We start with an antibody Fv sitting against a HicB family antitoxin, from a type II toxin-antitoxin system of Cyanophyceae. The VH loops lie across a strand and a helix of the target, while VL meets the neighbouring loops. All the structures and effects we discuss are a model's predictions, not measurements, and real binding may differ.

The target sequence is: MAQSKEVQGQSLEYYLSLKYPMSLYPEEDGGYTVIIPDLPGCLAQGDTLEEALENINEARELWIETVYRGNKKTIPSPSKRNSKVSSDS

The starting design is: VH: EVQLVQSGAEVKKPGESLKISCKGSGYTDKYFRLGWVRQMPGKGLEWMGIIFPRFGFTRYSPSFQGQVTISADKSITTAYLQWSSLKASDTAMYYCARSPFVLPYMEQLLWGQGTLVTVSS VL: DIVMTQTPLSSPVTLGQPASISCRSSQSLTIYDEFTFLSWLQQRPGQPPRLLIYEASDRASGVPDRFSGSGAGTDFTLKISRVEAEDVGVYYCMQSLELIYTFGGGTKVEIK

Modelled complex:
Amino acid sequence: MAQSKEVQGQSLEYYLSLKYPMSLYPEEDGGYTVIIPDLPGCLAQGDTLEEALENINEARELWIETVYRGNKKTIPSPSKRNSKVSSDS
Amino acid sequence: EVQLVQSGAEVKKPGESLKISCKGSGYTDKYFRLGWVRQMPGKGLEWMGIIFPRFGFTRYSPSFQGQVTISADKSITTAYLQWSSLKASDTAMYYCARSPFVLPYMEQLLWGQGTLVTVSS
Amino acid sequence: DIVMTQTPLSSPVTLGQPASISCRSSQSLTIYDEFTFLSWLQQRPGQPPRLLIYEASDRASGVPDRFSGSGAGTDFTLKISRVEAEDVGVYYCMQSLELIYTFGGGTKVEIK
């Protein structure tokens, strides 16, 4: 079997280790929605914060593994926190 | 192998309640989105809303918010579309559709056979 | 909501001739110049919709190669290189960038 050149420059383990910022939204009914904006379409929900964080981690691993094994698209790098303090309001 | 089978056609009167179903089979994973789509007679397709059964998460199109209830049975992958009080304007074909959880791979978008709902006096 | 605009509304075509369908979105469906959240569906008479193209240009399994999709950003095209009788139906573009998907108005392809 010939070695295929990976579209990604690193191993799957490398990409699974990346730390992505997350957006968390408490819902009116007491649950939580978590989104990873850097990974388009990657989101999850839970009834508790702990459950929501566990679920988004599952979603992240699935997203990364699926795109990695598809070997067609580049996995986006995590965004960096904006270090600039917002102007006043 | 993956199939979506919807409940049968319904003939109802205005003001009656209704709950129709979409049952999936042959799934190899639990990570998917399930949506309901309306097609009024002679018209195009409209997404009504989506549910993520694994995550217990539902979202509605603004036009359908408060008009219907979308739900799912997590243990058997059946989704439901429900009206508390039907109107004649609800006469339409209703499809369920399964889309992949990871959106870049829409290649697995699947459709149920449709449920015709007729609401008339 | 992302508005999807299709043209033409109707495309009568002679058997064996090409057909071309255009779709425009109210905002870009392409993220990172990598991910394009545009699909094409076919609905034959009396049948549910069927996925033809995803990611603007990738054919779904079992879709003949006479169907091709192109475009990025806000402008997309579906082409049928040689229309066959089984291609009669309504074709829809669909965006999946937002949680609630939206469709174009549909293009009816028919044999004249």

Numbering runs sequentially along each chain, not by an antibody scheme. Binder residues carry VH or VL, and the others belong to the target. Phenylalanines in CDR-H2 cover the strand from Leu43 to Gln45, CDR-H3 rests on the helix around Leu62 and Trp63, and CDR-L1 reaches Pro40 and Lys73. Each mutant is made from the running best and compared with it.

We begin in CDR-H2 with VH phenylalanine 55 to arginine, which is predicted to be deleterious. The ring lies against Ala44, Gln45 and Asn55. Arginine keeps Gln45 but leaves the others, forming salt bridges to Asp29 and Asp47 and a hydrogen bond to the Gly46 backbone. These polar contacts apparently do not repay the loss of a ring between strand and helix, so the starting design stays.

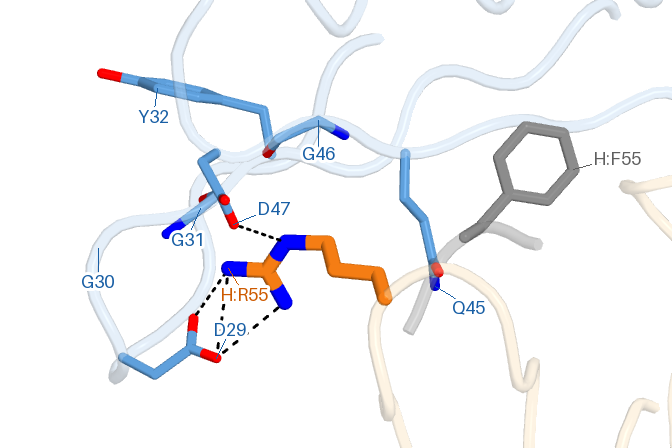
VH phenylalanine 55 (gray, overlaid on the new pose) to arginine (orange), with target residues including Asp29, Gln45 and Asp47 in blue. The close-ups each come from a single predicted structure, whose polar contacts are dashed; the text follows the consensus of the predictions, so the two can differ.

In CDR-H3, VH phenylalanine 101 to tyrosine is predicted to be beneficial. The ring still touches Ala59 and Leu62, and its packing against Leu43 gives way to a hydrogen bond with that residue's backbone. Nearby, VH Phe55 gains a backbone hydrogen bond with Gln45 and contact with Glu58 and Ala59. The added hydroxyl probably anchors the ring to the strand without sacrificing the helix. This becomes the running best.

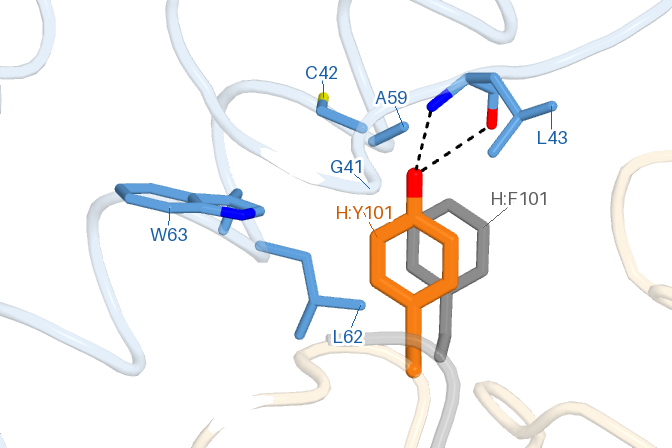
VH phenylalanine 101 to tyrosine, among Leu43, Ala59 and Leu62.

Combining VH phenylalanine 55 to histidine with VL phenylalanine 37 to lysine, in CDR-L1, is predicted to be deleterious. Histidine retains only Asn55 from the phenylalanine's broad footprint, and lysine hardly reaches Pro40, where the other ring rests. VH Tyr101 also loses its hydrogen bond. Both sites may prefer a nonpolar surface, but we cannot divide the blame, and we keep neither mutation.

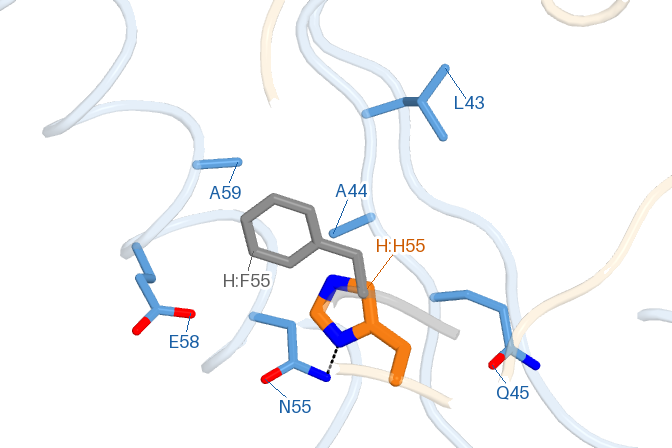
VH phenylalanine 55 to histidine, near Ala44, Gln45 and Asn55.

The prediction for VH threonine 58 to leucine, in CDR-H2, is neutral. Either residue only grazes Gln45, so the side chain seems to matter little here, although VH Phe55 picks up Leu62. The running best is unchanged.

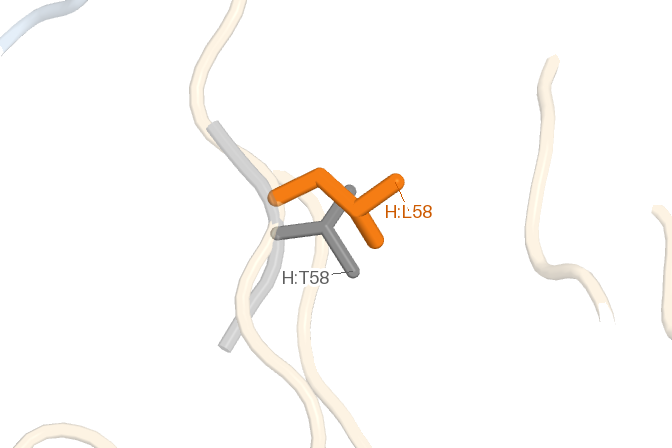
VH threonine 58 to leucine, with no target residue close enough to show.

Moving to CDR-H1, VH arginine 33 to glutamine is predicted to be deleterious. Arginine donates a hydrogen bond to the backbone of Gly41, in a target loop, whereas glutamine finds no lasting partner on the target. It can donate hydrogen bonds too, but is presumably too short to span this gap. Arginine stays.

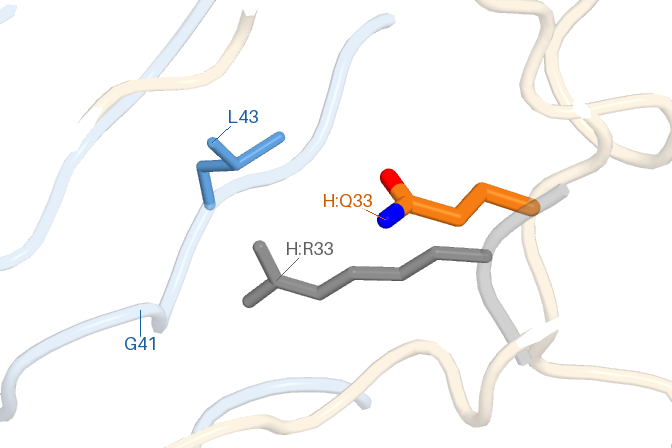
VH arginine 33 to glutamine, beside Gly41 and Leu43.

Changing VL phenylalanine 37 to tryptophan has a deleterious predicted effect. Both rings sit against Pro40, and VL Glu34 even adds packing with Lys73, so the contacts do not explain the result. We keep phenylalanine.

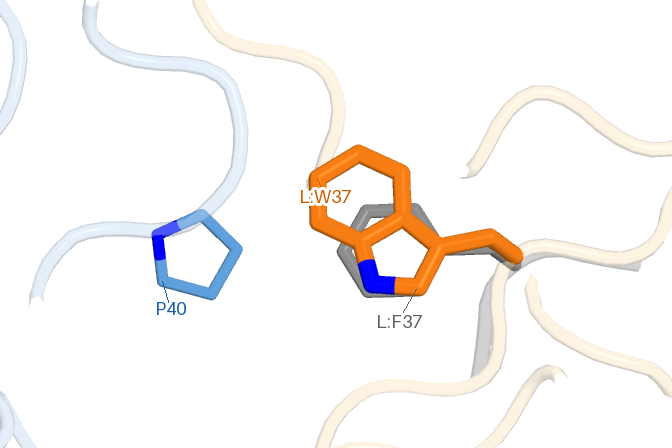
VL phenylalanine 37 to tryptophan, next to Pro40.

Back in CDR-H2, VH phenylalanine 57 to glutamine is predicted to be strongly deleterious. The ring spreads over Thr33, Leu43 and Gln45 on the target's strands, while glutamine holds on to Gln45 alone. Uncovering the hydrophobic side chain of Leu43 is a plausible cost, and the mutation is dropped.

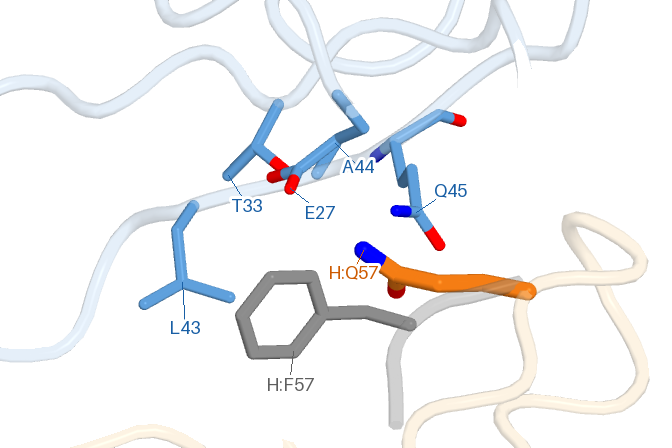
VH phenylalanine 57 to glutamine, with Thr33, Leu43 and Gln45.

In the same loop, VH phenylalanine 52 to isoleucine is predicted to be beneficial. Phenylalanine presses against Leu43, and isoleucine only brushes it, so added contact is not the explanation. Perhaps a smaller hydrophobic residue fits more comfortably among the surrounding rings. VH Ile52 joins VH Tyr101 in the running best.

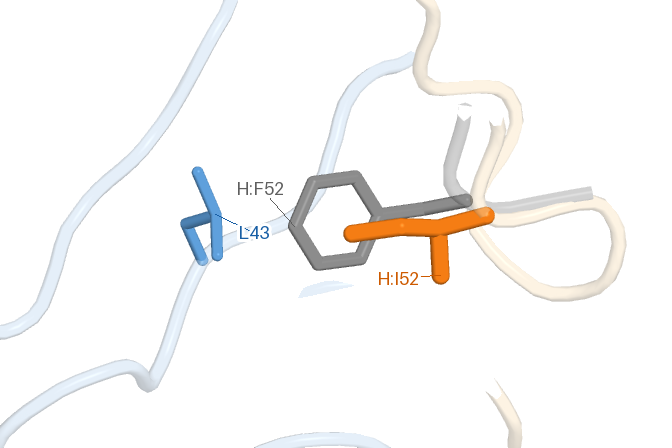
VH phenylalanine 52 to isoleucine, beside Leu43.

For VH valine 102 to leucine, in CDR-H3, the prediction is strongly deleterious. Valine nestles against Leu62, Trp63 and Thr66 on the helix. Leucine trades Thr66 for Ala59, while VH Phe55 loses Ala59, Glu58 and its backbone bond to Gln45. The longer side chain appears to displace its neighbour, which suggests how a conservative mutation can be costly in a tight space. Valine remains.

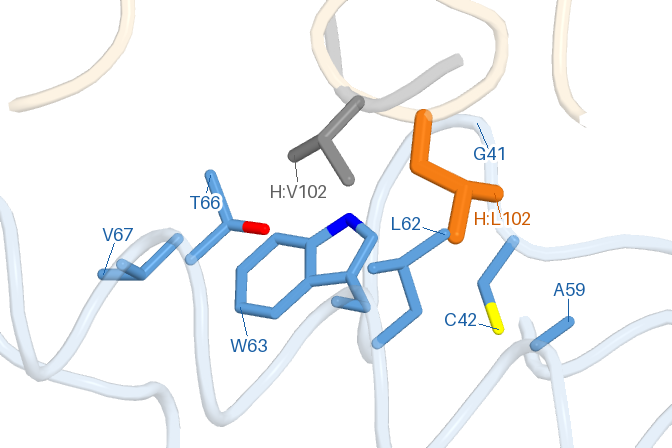
VH valine 102 to leucine, among Ala59, Leu62, Trp63 and Thr66.

Next door, VH tyrosine 101 to valine is predicted to be strongly deleterious. Valine still touches Leu62, but gives up Ala59 and the hydrogen bond to the Leu43 backbone. Tyrosine stays, and the ordering of tyrosine, phenylalanine and valine variants suggests that both the ring's reach and its hydroxyl count.

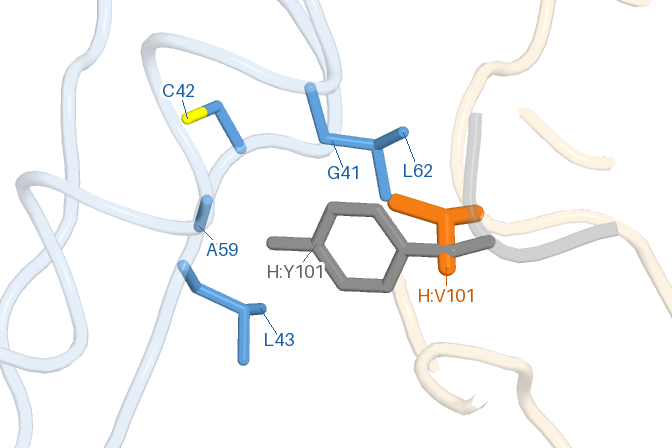
VH tyrosine 101 to valine, with Leu43, Ala59 and Leu62.

A CDR-H2 pair, VH arginine 54 to tyrosine and VH phenylalanine 57 to asparagine, is predicted to be neutral. Tyrosine replaces the salt bridge to Glu58 with a hydrogen bond and packing. Asparagine exchanges Gln45 for Ala44 but, unlike the earlier glutamine, stays on Leu43, which VH Ile52 now also covers. Each mutation may be tolerated, or one may offset the other. Neither is carried forward.

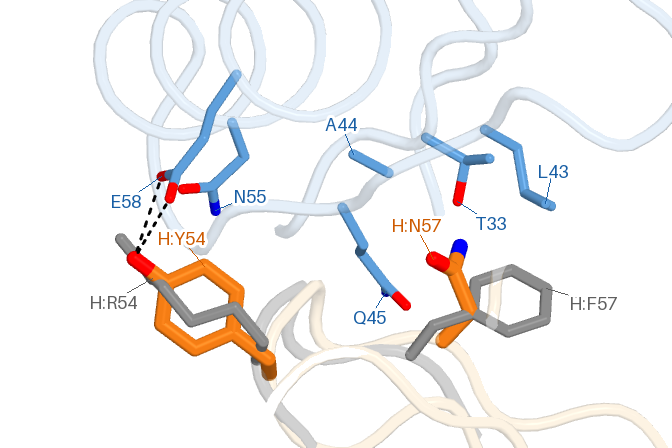
VH arginine 54 to tyrosine and VH phenylalanine 57 to asparagine, near Leu43, Ala44 and Glu58.

Within that loop, VH glycine 56 to tyrosine has a neutral predicted effect. Glycine scarcely meets Gln45, while the new ring reaches Asn55 on the helix. There seems to be room for bulk, but little reward for laying it on this polar residue. The running best keeps glycine.

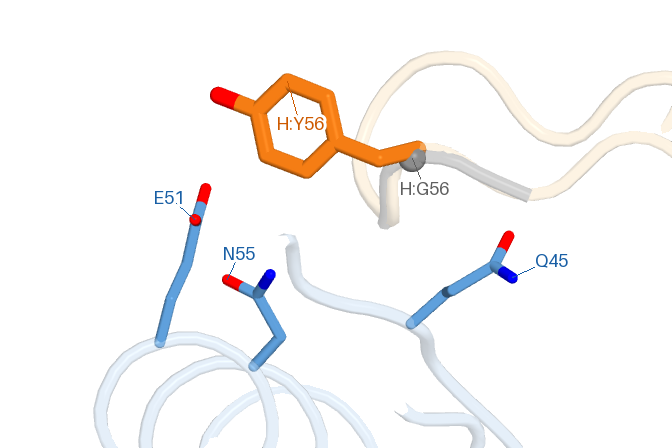
VH glycine 56 to tyrosine, with Gln45, Glu51 and Asn55.

VH glycine 56 to alanine is predicted to be neutral as well. Alanine makes only glancing contact with Gln45, Glu51 and Asn55, and its methyl offers them no polar partner. VH Phe57 gains Ala44, and the backbone of VH Thr58 hydrogen bonds to Gln45, but this is not enough to displace the running best.

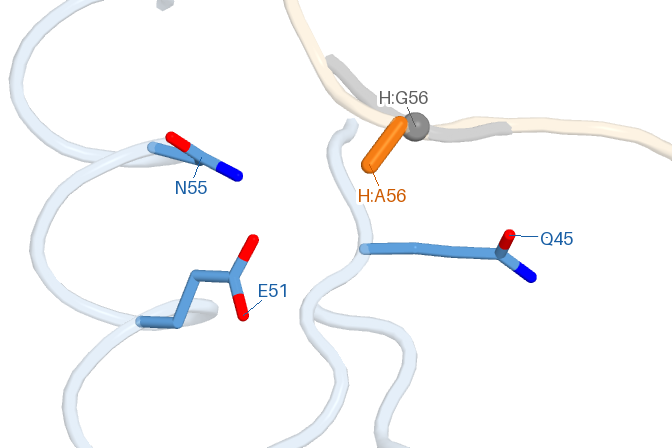
VH glycine 56 to alanine, near Gln45, Glu51 and Asn55.

Together, VH glycine 56 to serine and VH threonine 58 to leucine are predicted to be beneficial. Where both old residues merely skim Gln45, serine now hydrogen bonds to Glu51, and the leucine backbone to Gln45. VH Phe57 gains Ala44, while VL Tyr32 and VL Leu99 lose packing with Asp38 and Leu43, respectively. A small hydroxyl suits a carboxylate, and leucine alone is neutral in an earlier background, so serine is a tempting explanation. But it is never tested alone, so the credit goes to the pair, and both enter the running best.

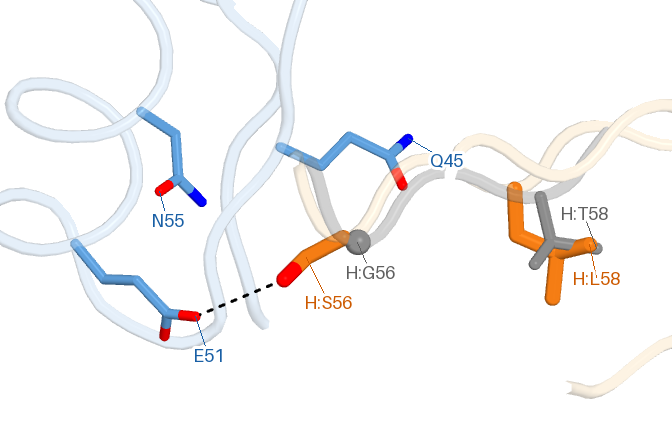
VH glycine 56 to serine and VH threonine 58 to leucine, with Gln45, Glu51 and Asn55.

Returning to CDR-H3, VH tyrosine 105 to phenylalanine is predicted to be neutral. Tyrosine lies along Thr66, Val67 and Gly70 at the end of the helix, whereas phenylalanine touches Val67 and Lys73. A ring on Val67 seems sufficient, with or without the hydroxyl. The running best retains tyrosine.

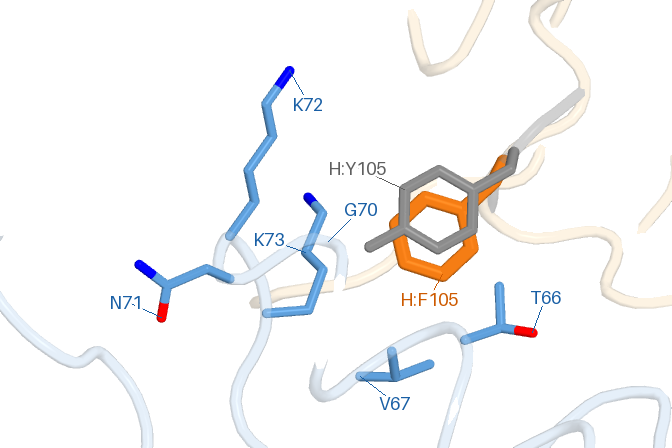
VH tyrosine 105 to phenylalanine, beside Thr66, Val67, Gly70 and Lys73.

In that same loop, VH valine 102 to glutamine with VH leucine 103 to asparagine is predicted to be deleterious. Glutamine keeps Leu62 and Thr66 but loses Trp63, and asparagine gives up leucine's faint contact with Gly41. VH Tyr105 also shifts from Thr66 and Val67 to Lys73. Polar amides probably suit this largely hydrophobic face poorly, though we cannot separate their effects. Both are set aside.

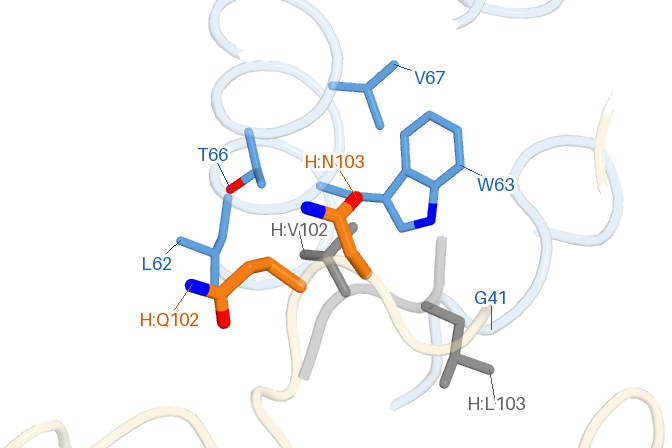
VH valine 102 to glutamine and VH leucine 103 to asparagine, near Gly41, Leu62, Trp63 and Thr66.

The best design overall therefore carries VH Ile52, VH Ser56, VH Leu58 and VH Tyr101, with VL unchanged. It ranks far above the start in the predictions, and its interface is modelled with confidence.

Its sequence is: VH: EVQLVQSGAEVKKPGESLKISCKGSGYTDKYFRLGWVRQMPGKGLEWMGIIIPRFSFLRYSPSFQGQVTISADKSITTAYLQWSSLKASDTAMYYCARSPYVLPYMEQLLWGQGTLVTVSS VL: DIVMTQTPLSSPVTLGQPASISCRSSQSLTIYDEFTFLSWLQQRPGQPPRLLIYEASDRASGVPDRFSGSGAGTDFTLKISRVEAEDVGVYYCMQSLELIYTFGGGTKVEIK

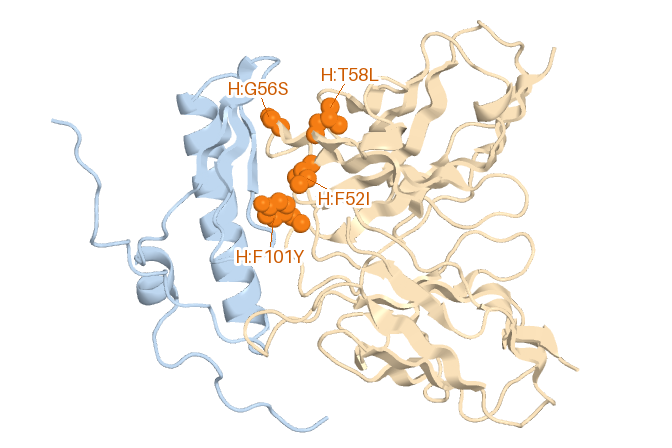
The final complex, with the target pale blue, the binder pale orange and the side chains that differ from the start as orange spheres.

So what does this target want? Between its strand and helix, the predictions favor aromatic rings: phenylalanine at VH 55, and at VH 101 a tyrosine that can bond to the Leu43 backbone. They favor a compact valine at VH 102 against Leu62 and Trp63, isoleucine over phenylalanine at VH 52, and a residue at VH 57 that keeps Leu43 covered. Around that core, they favor a long arginine at VH 33 for the Gly41 backbone, phenylalanine at VL 37 on Pro40, and serine at VH 56 facing Glu51, paired with leucine at VH 58. Either tyrosine or phenylalanine serves at VH 105.

The predictions argue against lengthening VH 102, shrinking VH 101, shortening VH 33, enlarging VL 37, or trading the ring at VH 55 for a charge, even one that finds salt bridges.